The target here is a putative auto-transporter adhesin head GIN domain-containing protein from Bacteroidota, and the chain shown may be only one domain of it. Everything that follows, structures and outcomes alike, comes from computation; no assay has tested any of it.

Target sequence: MLKKIKTNSYLSMWIYLSLGMFILSACGPERMDDCFTPTGPEVEIERDISPFHSIELYNNINLVIEPGILPRLRLKGGKNLLSSIKTDVNDSTLTLRNLASCNWVRDYRRELTVYVTAPVLRSIRYEGSGDLTMPEQLKFDSLNVNVLGGGGSFHLNINTERLGLFLHYGTVDFNIKGKAVITSVFANSYGPFYCNDLTSNIVYIRNSGTNDCYVSARHILEVEITSVGNIYYTGDPYQLKSNITGSGKLIKTD

The binder is a minibinder of 63 residues, built from helices joined by loops.

Starting design: PKIKELSDDELIEYLVEEIVLALSDDPGDFAFQAMGLVRIFRNAKDPDALLEMIKEMLEEARQ

A model of the two together, with the target as the first chain:
Amino acid sequence: MLKKIKTNSYLSMWIYLSLGMFILSACGPERMDDCFTPTGPEVEIERDISPFHSIELYNNINLVIEPGILPRLRLKGGKNLLSSIKTDVNDSTLTLRNLASCNWVRDYRRELTVYVTAPVLRSIRYEGSGDLTMPEQLKFDSLNVNVLGGGGSFHLNINTERLGLFLHYGTVDFNIKGKAVITSVFANSYGPFYCNDLTSNIVYIRNSGTNDCYVSARHILEVEITSVGNIYYTGDPYQLKSNITGSGKLIKTD
Amino acid sequence: PKIKELSDDELIEYLVEEIVLALSDDPGDFAFQAMGLVRIFRNAKDPDALLEMIKEMLEEARQ
């Protein structure tokens, strides 16, 4: 057993040295290697995917949705980054995740884009920081888009019977164009809705958020405003009803 | 049946049957969309005529 005075001094030094070695070992070689491995040259690869009708998008992944008759998926980004990208389909839901162990070190500087062909699409759930883009107009029977958190920029071009846009939390900005019979907007957070170029026959919109919403309604506009964000509209709906309990305003802009 | 005589729950069931309206499988999304439709029909001067107009718009969109 070590002498108390001499042992305490040496024991304390060995404890600090051992703790330092544990800290270094606790990072693990494979985790440290992931953090310091270059992302590699930009490449594009294709993956096989099963049919799906829903997408869940996470992390710093940009998503581009393209027209087509078969489900297809391509990844574009740094070669060494692509192996960390999960693209699984379960229960007809395509889940997009970046599993890299140190995303905060590399994701700041690197673009990662997934291109999908979605012959059918009913639902998108998002909690990420990447952009969502439809470069061409897509036709779906119905589509609901749910933002659960995060921030990115959505640019959607949609022809649908029924459209639901739900900003539950986050700073995502919605830029929506095309046409719909029935459009529902749930604005409950900080991101704006730019839907002036979405021609909708019937619009139901609630702005409980802090940012502004812009919509176009041909026949019917039903509005709730419960917070400070405004709703701006175009069109001459023959049925217009508003319930305003917050300080936000409903403003006709055409 | 006349829409004005339906409760909110009955109206939702009727609209689903009459216009094959597929609302979201998510309970929160469904509730929001259903509430919107109920308000729209309750504020309509002629909700039965509104239903027929919606059917025509949906049929046109499906072509």

What does the site on the target look like? It is mostly a face of β-strands. Greasy and aromatic residues, including F166, F186, I202, Y204 and I220, share it with polar N144, N146 and S184. Charges are scattered among them: E222 and E224 are acidic, while K139, R162, R206 and K241 are basic. Loops add E161, V181, N201, H219 and Y238. The binder meets this face with its second and third helices and some loop residues. Which of its side chains matter, and what would you put in their place?

Begin with three replacements made together: Q33→D in helix 2, A44→V in a loop and M53→F in helix 3. Does binding to the target get worse or better? Much worse, most likely, by prediction, so the starting design remains the best design so far. In that design, the binder's Q33 hydrogen-bonds to target N144 and rests against F166, A44 only grazes Q239, and M53 covers Y238. The model settles on no reliable placement for the variant, so its contacts can't be read, and the drop can't be pinned on any one replacement.

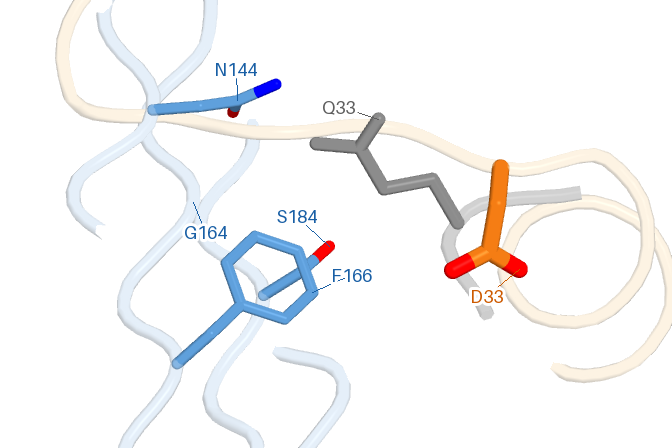
Q33→D laid onto the earlier design's pose, with the old side chain gray, the new one orange and target residues N144, G164, F166 and S184 blue. Dashes in these pictures mark polar contacts in a single prediction; the text follows the consensus of the predictions, so the two can differ.

Now take a single replacement in the middle of helix 2, F32→L. What is the expected outcome relative to the best design so far? Binding is likely impaired, and F32 stays. The binder's F32 lies against six target residues: F166, S184, V185, F186, Y204 and R206. L32 keeps only F166 and F186. Elsewhere, D29 gains a hydrogen bond to H168, while D26 loses its salt bridge with R125. A plausible reason for the drop is that leucine, smaller and without a ring, covers less of this partly aromatic patch.

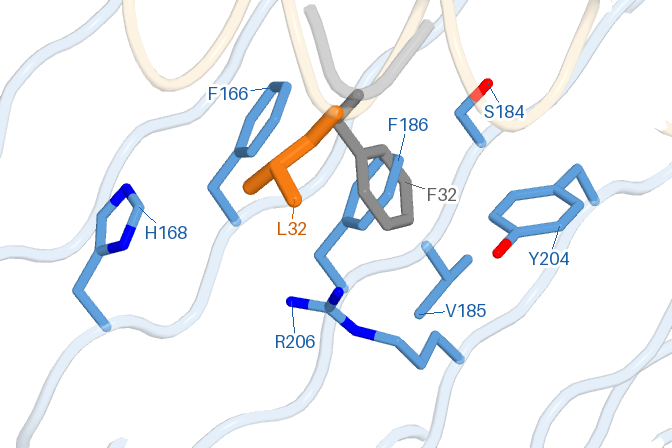
F32→L beside target residues F166, H168, S184, V185, F186, Y204 and R206.

The same position comes up again in F32→Y, this time with L21→P in a loop and M57→Q in helix 3. Is binding preserved? No, it is predicted to be greatly reduced, and the best design so far is unchanged. There, binder L21 sits against target R162, and M57 against N201 and I202. The variant's pose is too uncertain to interpret. Tyrosine keeps the ring and adds a hydroxyl, but its effect can't be separated from those of the proline and the glutamine.

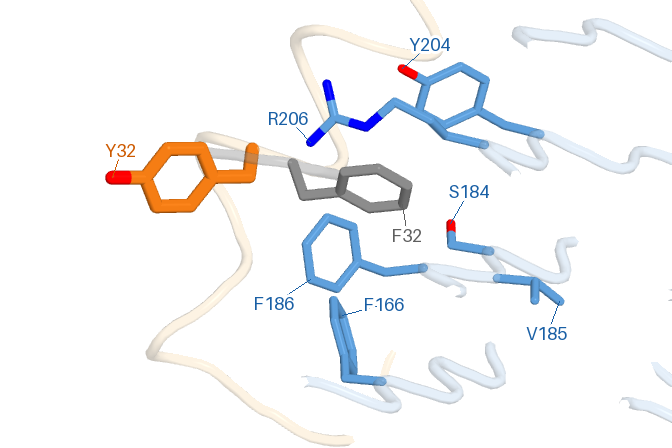
F32→Y laid onto the earlier design's pose, near target residues F166, S184, V185, F186, Y204 and R206.

What about A44→M alone, in the loop after helix 2: gain, loss or neutral? A loss, and a large one by prediction, so A44 is kept. Yet the contact itself grows: A44 only brushes target Q239, whereas M44 lies firmly against it. The contacts don't explain the result. Perhaps the longer side chain is simply too big for this spot.

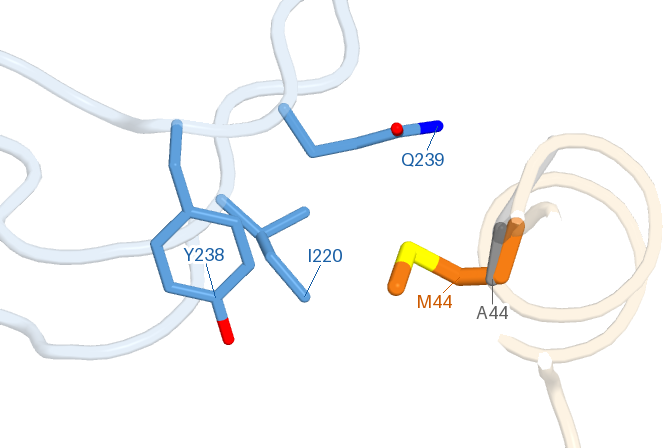
A44→M near target residues I220, Y238 and Q239.

Does L50→F, in helix 3, make the binder stick better to the target? No, it is expected to bind much worse, and L50 remains in the best design so far. Both the old leucine and the new phenylalanine rest on target I220. Nearby, the binder's M57 trades I202 for H219. Little in the contacts accounts for so large a drop, though the bulk of the ring may be a poor fit here.

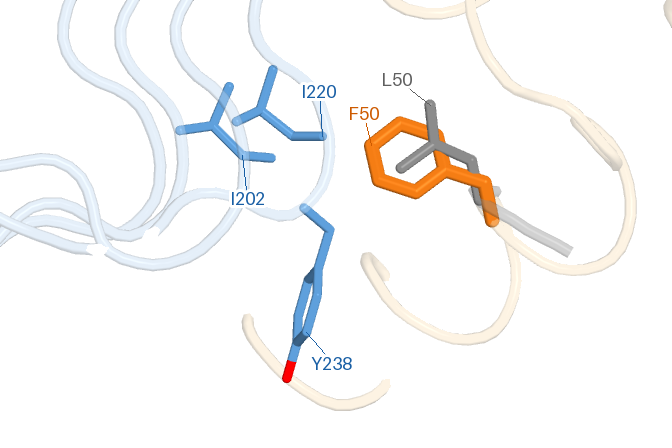
L50→F near target residues I202, I220 and Y238.

Suppose three tyrosines go in at once: Q33→Y and N43→Y in helix 2, and A44→Y in the loop. Is the target bound more firmly than by the best design so far? No, much less firmly, according to the prediction, and none of the three is carried forward. The binder's N43 normally hydrogen-bonds to target E222 and rests against K241, Q33 reaches N144 and F166, and A44 barely meets Q239. With no trustworthy pose for the variant, there is no telling which tyrosine does the harm.

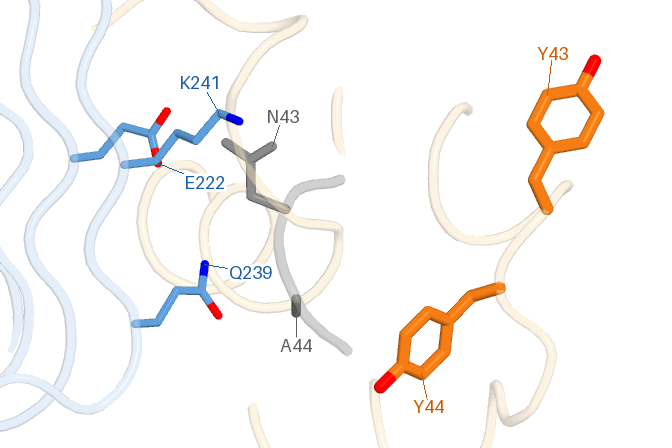
N43→Y and A44→Y laid onto the earlier design's pose, near target residues E222, Q239 and K241.

Return to position 32 with F32→Q on its own. Does binding get better or worse? Worse, most likely, so the phenylalanine stays. Q32 makes a hydrogen bond to target R206 and still touches F186, but it gives up F166, S184, V185 and Y204. The inference is that one polar contact doesn't repay the lost ring. Notice that this fits the leucine result as well.

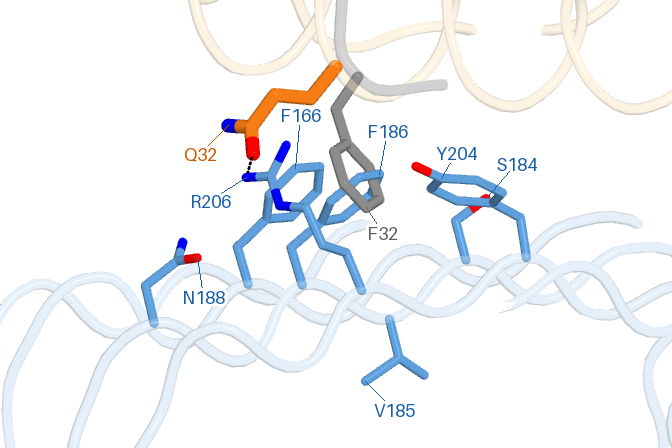
F32→Q near target residues F166, S184, V185, F186, N188, Y204 and R206.

Next, L50→W, a still larger ring at position 50. What outcome is expected relative to the best design so far? Binding is likely impaired, and by a lot, so L50 stays. Did you expect that, knowing W50 touches more of the target? It keeps I220, adds Y238 and Q239, and hydrogen-bonds to Q239. Those gains don't explain the drop. As with phenylalanine, size may be the problem.

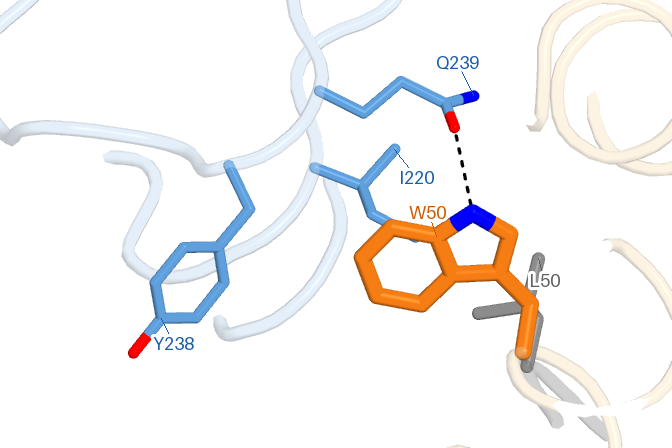
L50→W near target residues I220, Y238 and Q239.

Now three replacements together: S24→T in a loop, with D29→I and N43→H in helix 2. Is binding preserved? Preserved and improved, by prediction, so all three are carried forward in a new best design so far. T24 only grazes target N144, where S24 had a hydrogen bond. I29 gives up D29's hydrogen bond to N146 but now lies against N144, N146 and F166. H43 keeps both the hydrogen bond to E222 and the contact with K241. Greasy isoleucine beside aromatic F166 is a reasonable guess at what helps, but the three arrive together and can't be ranked. The salt bridge from D26 to R125 disappears here too, so losing it need not weaken a design.

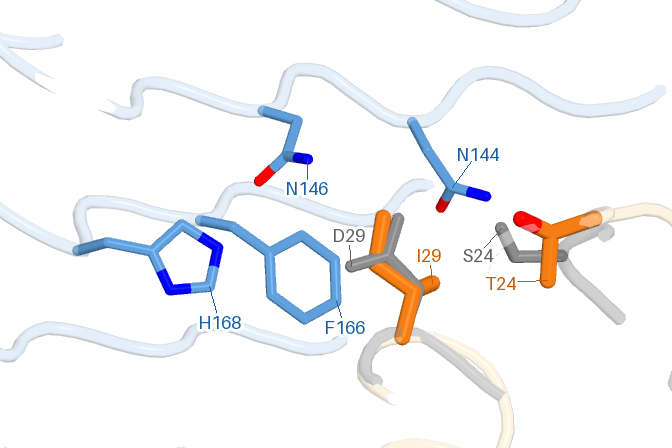
D29→I and S24→T near target residues N144, N146, F166 and H168.

Against this new reference, try P27→A and Q33→H in helix 2 with A61→F in helix 3. Gain, loss or neutral? A predicted loss, so none of them is kept. P27 has no steady contact with the target before or after. H33 keeps Q33's hydrogen bonds to N144 and S184 but no longer rests on F166. F61 retains the backbone hydrogen bond to K139 and spreads over K139, N159, T160 and E161. The extra surface doesn't bring a predicted gain, and the contacts don't show which replacement costs most.

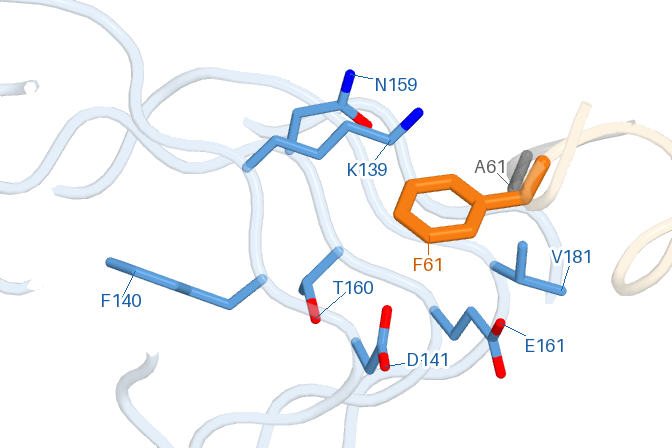
A61→F near target residues K139, F140, D141, N159, T160, E161 and V181.

Would L23→V in a loop, together with G36→Y and R39→D in helix 2, make the binder stick better? No, binding is predicted to be far worse, and the best design so far stands. In it, binder L23 and G36 make only slight contact, with S142 and R162 and with Y204 respectively. R39 rests on E222 and forms a salt bridge with E224. Aspartate reverses that charge beside two acidic target residues, which may well hurt. Still, the variant has no dependable pose, and the other two changes could share the blame.

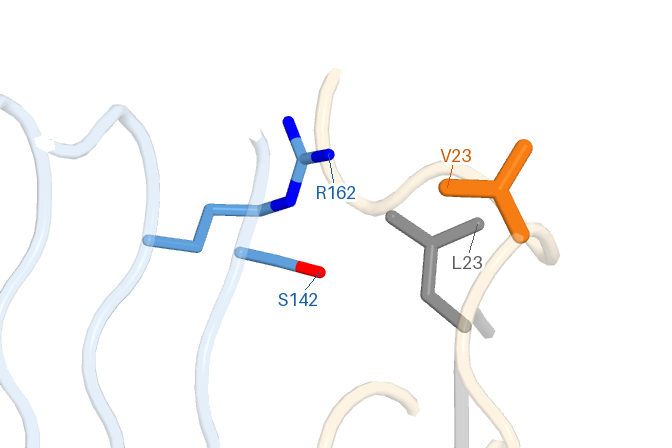
L23→V near target residues S142 and R162.

Consider L23→A in the loop, Q33→E in helix 2 and I54→V in helix 3. Is the target bound more firmly? No, just about as firmly, by prediction, and the best design so far is left as it was. E33 loses the hydrogen bonds to N144 and S184, keeping light touches on G164, F166 and S184. A23 just reaches R162, and V54 makes only slight contact with I182 and I202. On the other side, V20's backbone gains a hydrogen bond to R162, and binder R62 no longer sits close to that like-charged residue. These small losses and gains may offset one another.

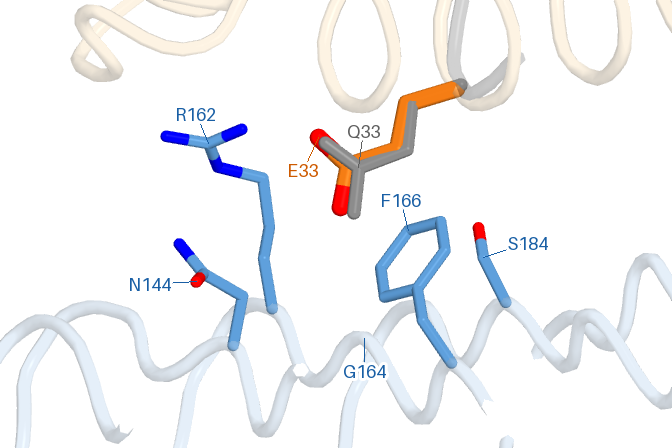
Q33→E near target residues N144, R162, G164, F166 and S184.

What of R39→Q in helix 2, A44→S in the loop and L50→R in helix 3: better or worse? Much worse, most likely, so all three are dropped. Glutamine has no charge, so it can't form R39's salt bridge with target E224, and arginine puts a charge where L50 rests on greasy I220. Either could contribute, but the model offers no firm pose, and the three are not separated.

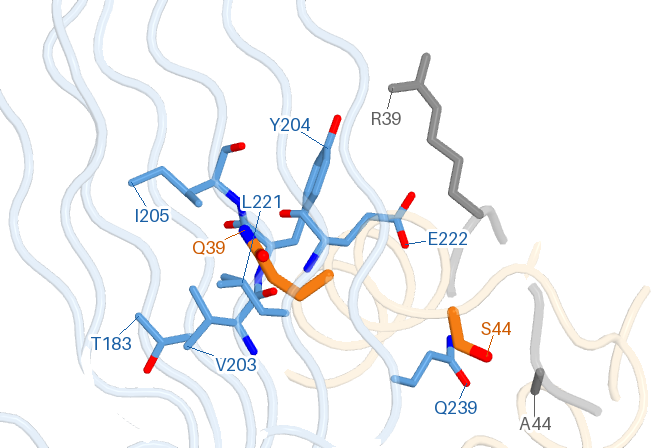
R39→Q and A44→S laid onto the earlier design's pose, near target residues T183, V203, Y204, I205, L221, E222 and Q239.

Take M35→Y and G36→N in helix 2 with Q63→L at the binder's end. What is the expected outcome? Binding is likely to be severely impaired relative to the best design so far, which doesn't change. There, M35 lies against target Y204, G36 skims the same residue, and Q63 just meets K139. The new arrangement can't be modelled with confidence, so the cause stays open.

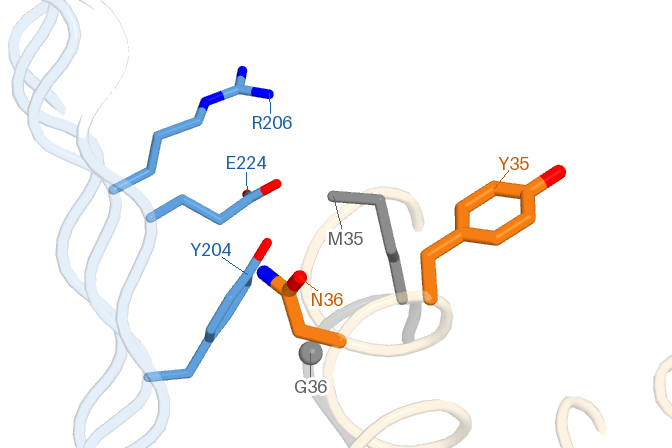
M35→Y and G36→N laid onto the earlier design's pose, near target residues Y204, R206 and E224.

Does G36→T, by itself, preserve binding? No, a large reduction is predicted, and the glycine stays. G36 has only slight contact with target Y204, and the variant again lacks a reliable pose. With just one residue changed, the likely inference is that helix 2 has little room for a side chain here.

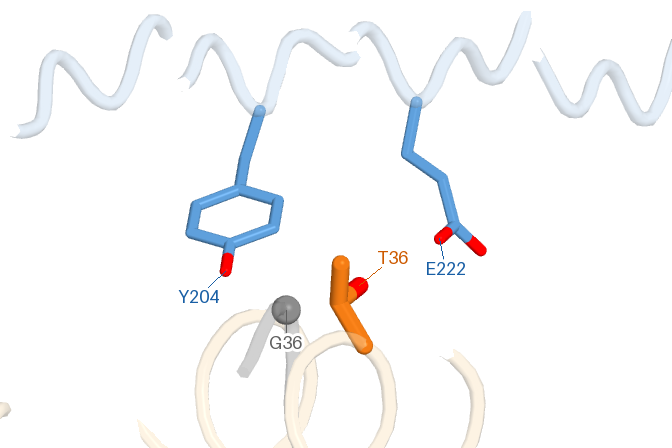
G36→T near target residues Y204 and E222.

Finally for the loop at position 19, I19→G: gain, loss or neutral? A gain, by prediction, and the glycine is carried forward. I19 merely grazes target R162, whereas the backbones of G19 and V20 both hydrogen-bond to it. D26 gains a hydrogen bond to N146, and R62's backbone gains one to K139, while M57 lets go of I202. Removing a bulky side chain may let the loop settle closer to the target.

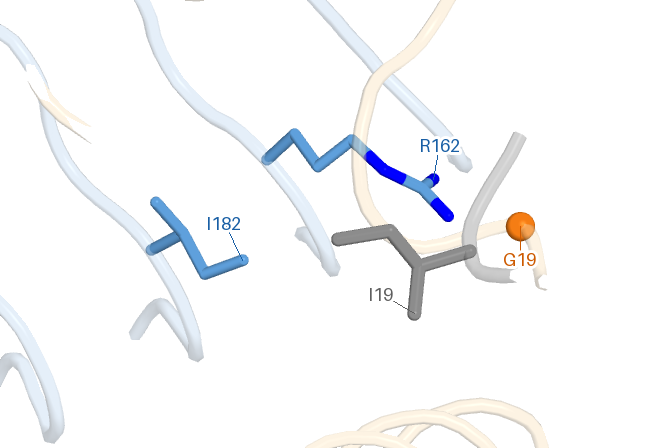
I19→G near target residues R162 and I182.

That variant is the overall best. It carries I19→G, S24→T, D29→I and N43→H, its modelled interface is confident, and it is predicted to bind far better than the starting design.

Final design: PKIKELSDDELIEYLVEEGVLALTDDPGIFAFQAMGLVRIFRHAKDPDALLEMIKEMLEEARQ

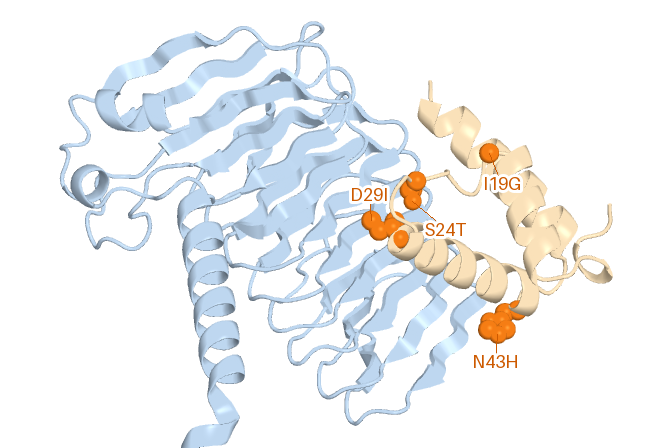
The whole final complex, with the target pale blue, the binder pale orange and the side chains that differ from the start shown as orange spheres.

So what does this target want from a binder? The predictions favor a phenylalanine at position 32, over the patch from F166 to R206: leucine and glutamine each do worse alone, while tyrosine is tested only in company. They favor leucine at 50, against I220, since larger phenylalanine and tryptophan each cost a great deal. They favor small residues at 36 and 44, where threonine and methionine, respectively, are costly on their own, and glycine at 19, where the backbone can meet R162.

Other lessons carry more doubt. I29, T24 and H43 are favored as a set, with no separate credit. A positive charge at 39 suits acidic E222 and E224, but both of its replacements come with other changes. Position 33 is unsettled: glutamate is tolerated in one combination, while aspartate, tyrosine and histidine appear in variants that do worse. Along helix 3, greasy M53, I54, M57 and L58 cover Y238, I202, V181 and their neighbors, though they are lightly tested or not tested at all.

What should you avoid? Bulk in tight places, and the assumption that more contact means better binding. M44 and W50 both touch more of the target, and both are predicted to bind much worse.